The binder, a nanobody, starts out covering a largely helical surface of a DUF4326 domain-containing protein from Phaeodactylibacter sp., where hydrophobic side chains lie among charged ones. All structures and binding effects described here are computed, and however plausible they seem, none has been measured.

Target sequence: MPKRIHRKTRYTKLPEGAVLVTRGSRWGNPFRLVEHGGEYTREESIRLYREYIIKKIREEPERYDLSLLRGKDLACSCKLEELCHGDVLLELANGPAFA

Starting nanobody sequence: QVQLQESGGGLVQSGGSLRLSCAASRNIIFPYLMGWYRQAPGNQRELVASIDVFERANYVDSVKGRFTISRDIAENTVYLQMNSLNPEDTAVYYCKGRSFLRGRMDDYWGKGTQVTVSS

Folding the sequences together gives this model.
């Protein structure tokens, strides 16, 4: 089953086939947390991210193609014990309709 | 943790309409798949309708054309519009959410709301 990978630094070697979903990628979360200088709690950021990314997928399906993520481990900077936008992407890419 | 609250149940005459609502807490991620189930006395709980985050809906045959499931993304709420009700629709209606976060399937149930259709 695809999973999140915690990438401690940008130099961490990723397992074969893993996809980066960090801030610099098209999949990045623009709703920055308060602890990172933004205005959102973690729950708010992730809720807003889901609405945002669904809209992006609908409006720009070639750029935000979930098939690029399906079955792939997703790497982000968030700790594994914390919910993050990568968990949203795993759900969207590997949900029942896309399994 | 997801908390689901149903509302809109009640007593209605045959041929009437009701609209059920199911709200998730605004600070909680809305489940990927939302649905309505119902259970009449002596029966198993059965699926009525479901909707996913892309607003793709499915219905059991007995309610097609009469019931409509929809969602309000901004309010984290799912609705079931029930038209042309008949006494066989009498049941407790449960909202269910299913998520696939953190690499696991989790199911969440509301407490239920009674719908009674009089002849």
């Amino acid at each position: 089953m695809p999973k999140r990978i915690h990438r401690k630094t940008r130099y961490t070697k990723l397992p074969e086939g893993a996809v980066l979903v960090t801030r610099g990628s098209r999949w990045g979360n623009p709703f920055r947390l308060v602890e990172h200088g933004g205005e959102y709690t973690r729950e708010e950021s992730i809720r807003l991210y889901r609405e945002y990314i669904i809209k992006k997928i609908r409006e720009e399906p070639e750029r935000y193609d979930l098939s690029l993520l399906r079955g792939k481990d997703l790497a982000c900077s968030c700790k594994l014990e914390e919910l993050c936008h990568g968990d949203v992407l795993l759900e969207l890419a590997n949900g029942p309709a896309f399994a | 943790q997801v908390q689901l609250q149903e509302s809109g149940g009640g007593l209605v005459q045959s041929g009437g309409s009701l609209r059920l609502s199911c709200a998730a807490s605004r600070n909680i991620i809305f489940p990927y798949l939302m649905g309505w189930y119902r259970q009449a006395p002596g029966n198993q709980r059965e699926l009525v309708a479901s909707i996913d985050v892309f607003e793709r809906a499915n219905y059991v045959d007995s309610v097609k054309g009469r019931f409509t499931i929809s969602r309000d993304i901004a309010e984290n709420t799912v609705y079931l519009q029930m038209n042309s009700l008949n006494p066989e629709d009498t049941a407790v209606y449960y909202c269910k959410g299913r998520s696939f976060l953190r690499g696991r399937m989790d199911d969440y149930w509301g407490k239920g709301t009674q719908v009674t259709v009089s002849s």

Residues are numbered sequentially along each chain, without an antibody numbering scheme. Every replacement is in the binder, and each design is compared with the baseline, the best design up to that point.

P31V+R102S is predicted to be strongly deleterious. In the starting binder, P31 of CDR1 only grazes target R50, whereas R102 of CDR3 hydrogen-bonds to the backbone of target E81 and lies against E82 and L83. Serine lacks the reach and charge that suit this acidic loop, but the design has no reliable pose and the two effects cannot be separated.

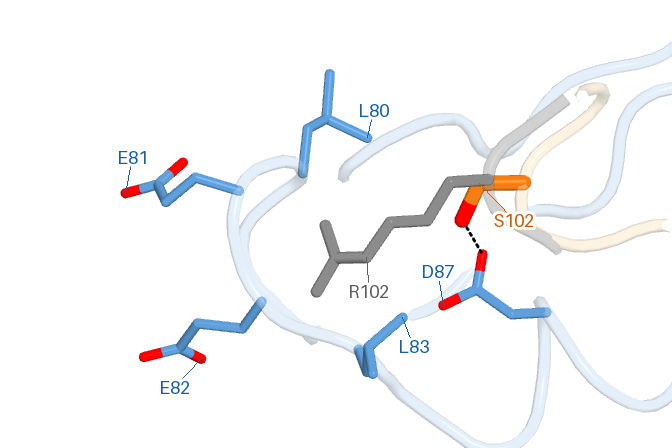
R102S near target E81, E82 and L83, with the old side chain in gray, the new one in orange and target residues in blue. These views use one predicted model apiece and draw its polar contacts as dashes; only those that persist from model to model count as bonds in the text.

R102Y alone scores below the baseline, again without a dependable pose. Since a large polar ring does not substitute for arginine, the target's acidic loop may prefer a flexible, positively charged partner.

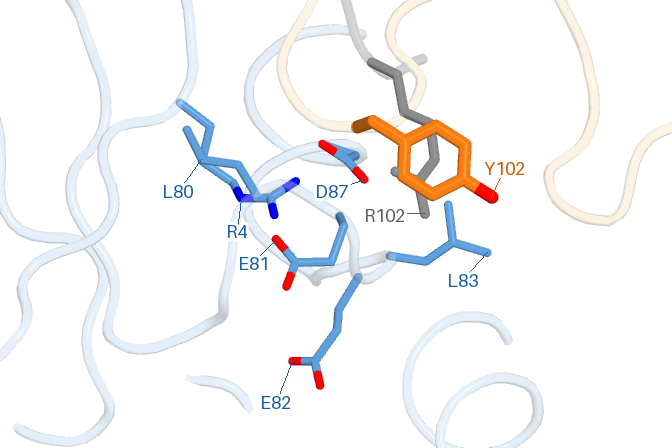
R102Y beside target E81, E82, L83 and D87.

V53T+S99A gives a large predicted loss, and its placement is uncertain. Binder V53, in CDR2, rests on target I54, while S99 of CDR3 scarcely meets target E91. Threonine keeps valine's shape but brings a hydroxyl to a hydrophobic contact, a possible cost that cannot be distinguished from that of S99A.

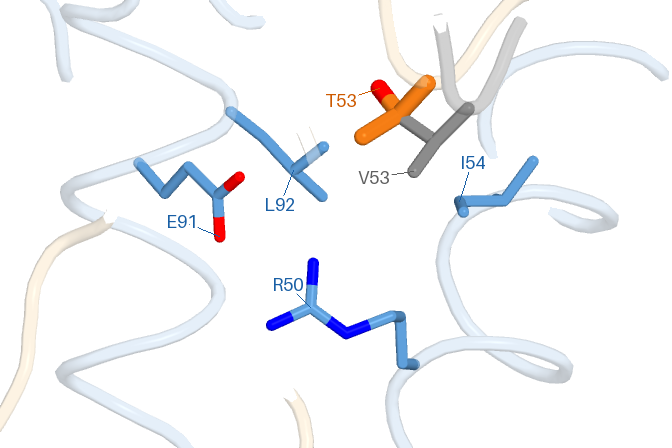
V53T with target R50, I54, E91 and L92.

I29L+P31F is predicted to bind more tightly and becomes the baseline. In CDR1, I29 lies against target I46 and L83, whereas L29 makes a backbone hydrogen bond to target R50. F31, like the proline, only brushes R50. Binder Y32 trades packing on target E91 and L92 for a hydrogen bond to the P96 backbone, and binder F54 leaves L92. Framework residues Y37 and L47 now meet F98 in the target's C-terminal tail. The gain may come from this broader repositioning, and neither replacement can be credited alone.

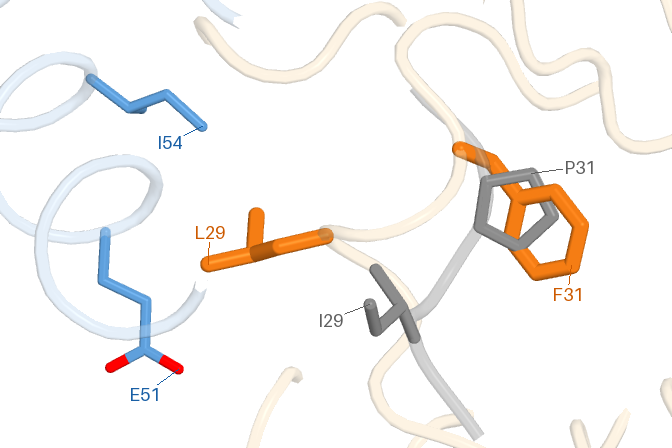
I29L+P31F near target E51 and I54, with the old binder superposed on the new pose.

Y32T+G35F, both in CDR1, is expected to hurt considerably. Binder Y32 covers target G95 and P96 and bonds to the P96 backbone; threonine bonds to target R50 instead. Binder G35 lies just within reach of target F98, yet F35 finds no lasting contact, and binder L33 and Y37 lose the tail. A shortened side chain at 32, crowding at 35, or both could be responsible.

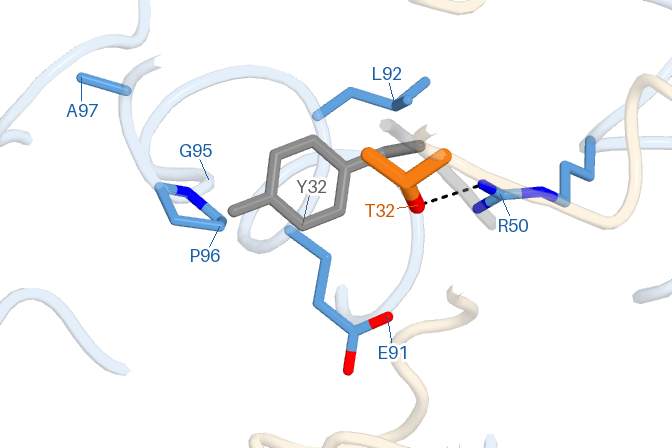
Y32T among target R50, E91, G95 and P96.

Y32L+K96L also scores far below the baseline. L32 reaches target F98 but gives up the tyrosine's contacts with G95 and P96. In CDR3, K96 lies against target F98, while L96 makes no stable contact. Binder Y37, L47 and S50 lose F98 too, suggesting that the pocket around this ring is disrupted.

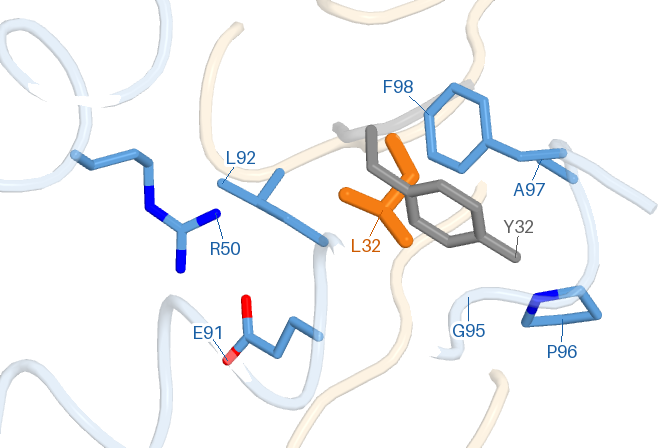
Y32L with target G95, P96 and F98.

S50A, in CDR2, is predicted to be strongly deleterious despite removing only a hydroxyl. Alanine still touches target F98, as serine does, but binder K96 and R98 lose that ring, and R98 loses its hydrogen bond to the target A97 backbone. The hydroxyl may help organize the pocket, although the contacts do not show how.

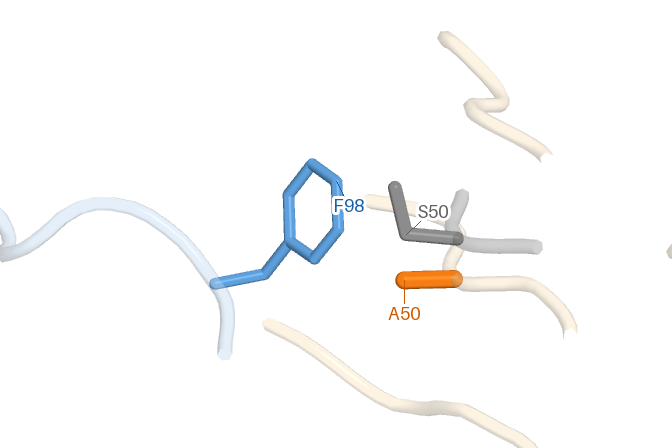
S50A next to target F98.

For L33F+F100Y, the predicted loss is large and no pose is well supported. Binder L33 in CDR1 contacts target A97 and F98, and F100 in CDR3 spreads over target M1, E91, N94, G95 and P96. Both replacements add bulk where the fit may already be close.

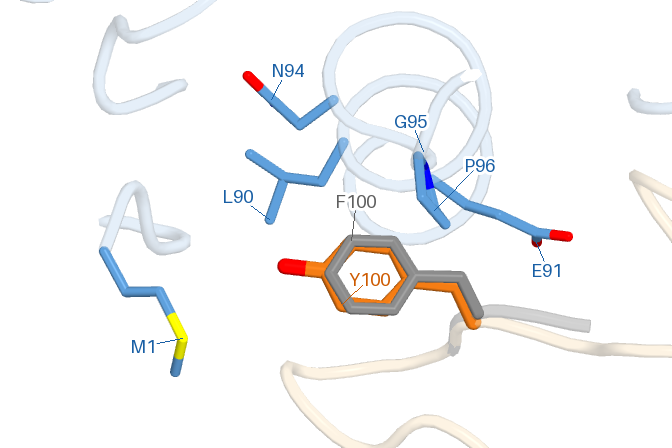
F100Y with target M1, E91, N94, G95 and P96.

R98Y is predicted to bind much more weakly, and its pose is unresolved. In CDR3, binder R98 both hydrogen-bonds to the target A97 backbone and lies against target F98. Arginine can donate hydrogen bonds while presenting a flat face to an aromatic ring, a combination that tyrosine probably cannot reproduce in this geometry.

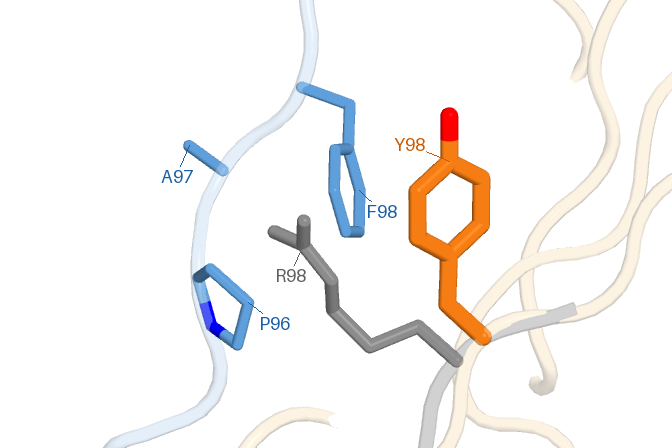
R98Y beside target P96, A97 and F98.

F30T+G103S is expected to help, and both replacements are carried forward. In CDR1, F30 bonds to target R50 through its backbone, whereas T30 merely skims R50 and E91. In CDR3, a glancing contact of G103 with target M1 gives way to one of S103 with P2. Binder M105 leaves target P96, but Y32 regains packing on target E91 and F100 gains a backbone hydrogen bond to it. The benefit may therefore be indirect, through better seating on E91.

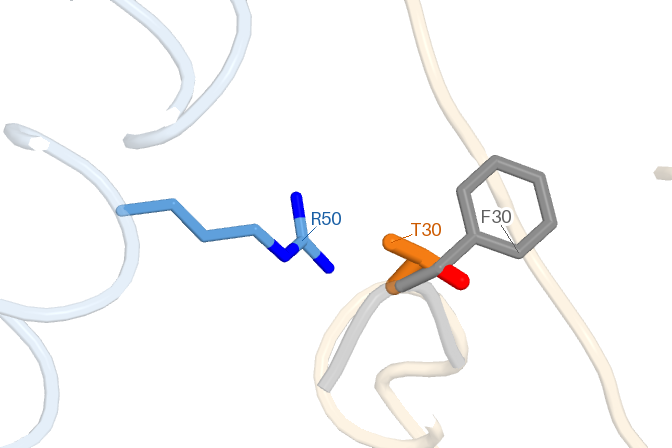
F30T near target R50.

L101W+S103I, both in CDR3, scores far below the new baseline and cannot be placed with confidence. Binder L101 fits against target L83 and D87, while S103 is at the margin, near target P2. Tryptophan may be too large for the leucine's site, or isoleucine may disturb the loop's conformation.

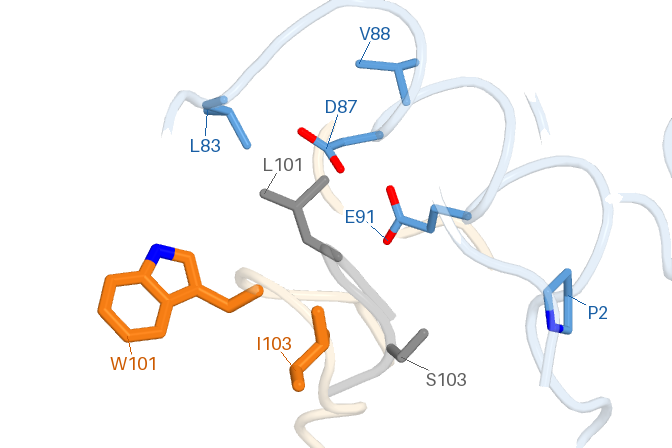
L101W+S103I near target P2, L83, D87 and E91, with the variant superposed on the earlier design's pose.

K96I is predicted to be beneficial and joins the baseline. Isoleucine keeps the lysine's contact with target F98, while binder L101 gains packing on target E91 and binder E55 loses packing on target R58. An uncharged side chain plausibly suits the aromatic ring better. Shape may matter as well, since leucine at this position loses the contact, albeit in a design that also changes Y32.

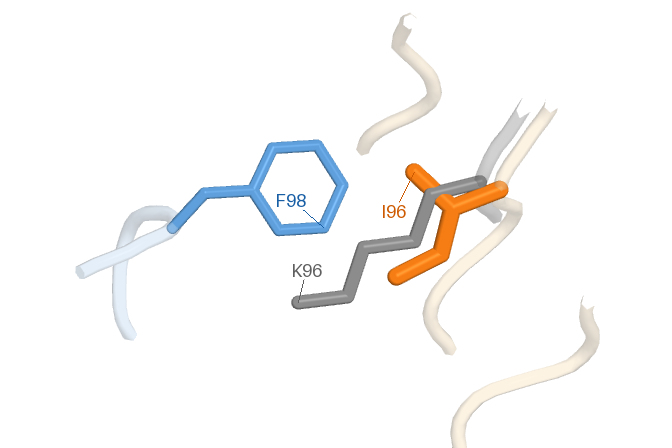
K96I against target F98.

G35L+R98I brings a large predicted loss. Neither new side chain holds a steady contact, so binder R98's hydrogen bond to target A97 and its packing on F98 are gone. Binder L33 also loses A97, and Y37 and I96 lose F98. As in the design with G35F, enlarging the glycine coincides with a looser hold on the tail, though removing the arginine could be enough.

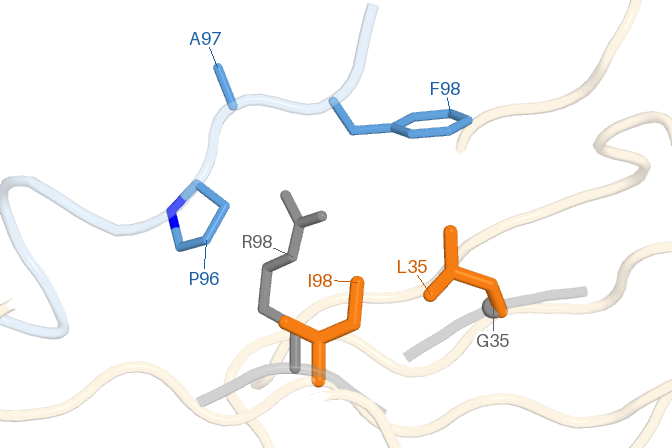
R98I+G35L around target P96, A97 and F98.

F54V+R98M is expected to hurt badly, and yields no trustworthy pose. Binder F54, in CDR2, covers the hydrophobic patch of target I54, I57 and L66, which valine is probably too short to span. Methionine at binder position 98 keeps a long side chain but cannot donate the hydrogen bond to target A97. Either could explain the loss.

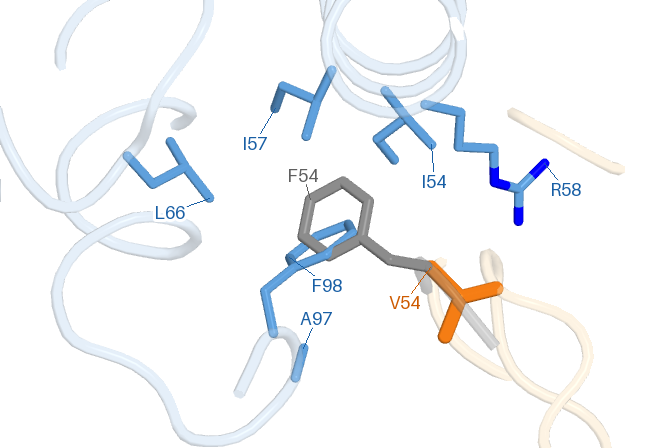
F54V with target I54, I57, R58 and L66.

L33I+F100L is predicted to be neutral, so the baseline stands. I33 retains the contacts with target A97 and F98. L100 keeps the backbone hydrogen bond and packing at target E91 but loses N94, G95 and P96. Binder M105 picks up target P96, while L101 loses D87 and E91. The aromatic ring at 100 thus appears dispensable in this setting.

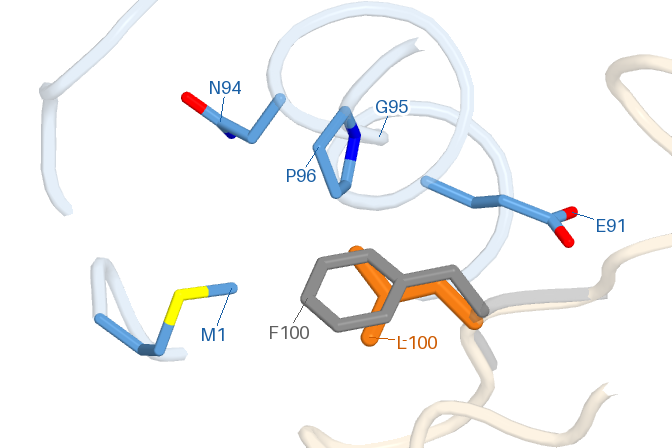
F100L beside target E91, N94, G95 and P96.

Y32I+I96L is predicted to bind far more weakly. I32 still touches target E91, G95 and P96 and adds F98, but lacks the tyrosine's hydrogen bond. L96 loses target F98, as do binder Y37, L47 and S50. New contacts of binder L29, T30 and M105 with target E51, R50 and P96, respectively, evidently do not compensate. The pattern echoes Y32L+K96L, and again neither position is isolated.

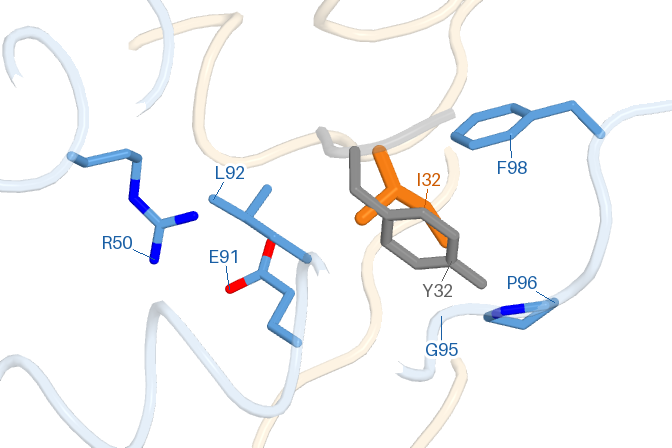
Y32I among target E91, G95, P96 and F98.

L33I alone scores level with the baseline and is not retained. Both isomers contact target A97 and F98, and binder E55 regains packing on target R58. This site seems to accept either branching pattern at leucine's size.

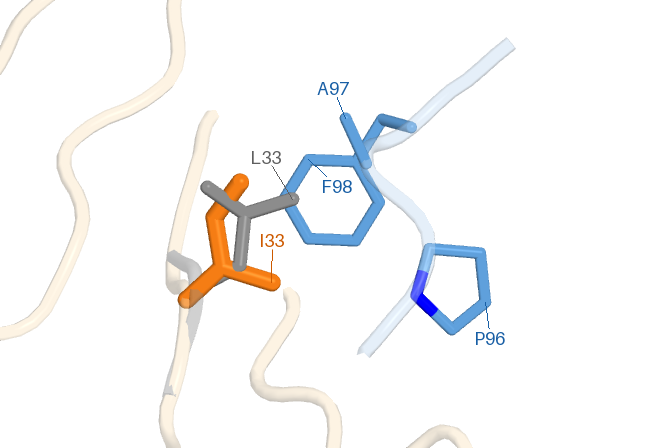
L33I with target P96, A97 and F98.

With L29I+L33I, no appreciable change is predicted, and the baseline is kept. I29 preserves the backbone hydrogen bond to target R50 while its side chain moves from target I54 to E51, and I33 holds A97 and F98. Binder N27 loses a hydrogen bond to target E51, and E55 exchanges its salt bridge with target R58 for packing, suggesting that these polar contacts are negotiable. Because restoring I29 costs little here, leucine itself may not explain the gain from I29L+P31F.

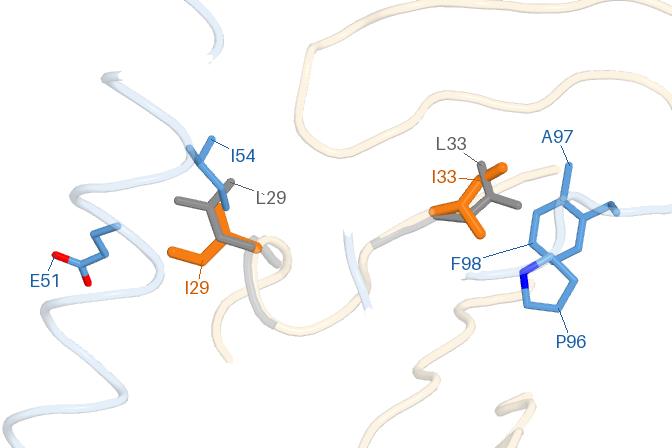
L29I+L33I with target E51, I54, A97 and F98.

L29D+R98F scores far below the baseline, with no credible pose. Aspartate puts a negative charge where binder L29 meets hydrophobic target I54, near acidic E51. Phenylalanine at binder position 98 cannot make the arginine's hydrogen bond to target A97. Given the result for R98Y, that replacement might suffice, leaving the cost of L29D uncertain.

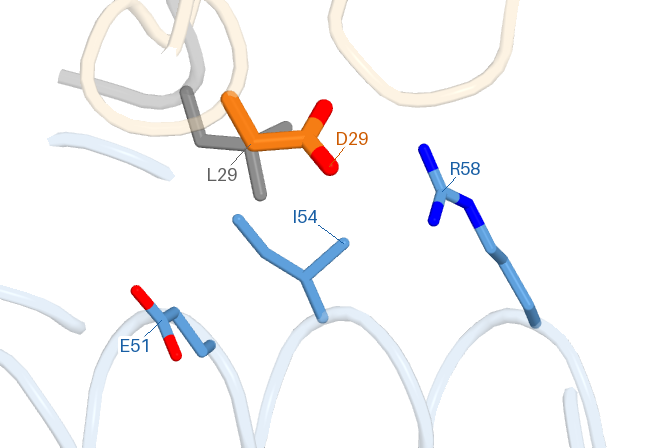
L29D near target E51, I54 and R58.

The best design overall is I29L+F30T+P31F+K96I+G103S, which has a confidently modelled interface and a large predicted gain over the starting nanobody.

Final sequence: QVQLQESGGGLVQSGGSLRLSCAASRNILTFYLMGWYRQAPGNQRELVASIDVFERANYVDSVKGRFTISRDIAENTVYLQMNSLNPEDTAVYYCIGRSFLRSRMDDYWGKGTQVTVSS

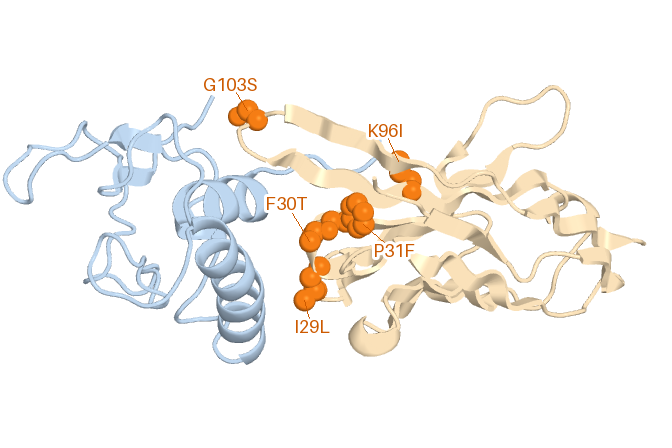
The final complex, with the target in pale blue, the binder in pale orange and side chains that differ from the start as orange spheres.

Against this target, the predictions favor a binder that encloses F98 of the tail and hydrogen-bonds to the neighboring backbone. Binder L33, Y37, L47, S50, I96 and R98 form the pocket, with single replacements supporting serine at 50, isoleucine at 96, arginine at 98 and either leucine or isoleucine at 33. Paired replacements suggest, less firmly, keeping glycine at 35 and tyrosine at 32, which bonds to target P96.

Elsewhere, the models favor hydrophobic side chains at binder positions 29, 53 and 54 around target I54, phenylalanine or leucine at 100 against target E91, leucine at 101, and arginine at 102 beside the target's acidic loop. The clearest changes to avoid are removing the hydroxyl of binder S50 and replacing R98 or R102. Added bulk at binder positions 33, 35, 100, 101 or 103, leucine at 96, a smaller residue at 54, and polarity at 29 or 53 also accompany predicted losses, though only in combination with other replacements.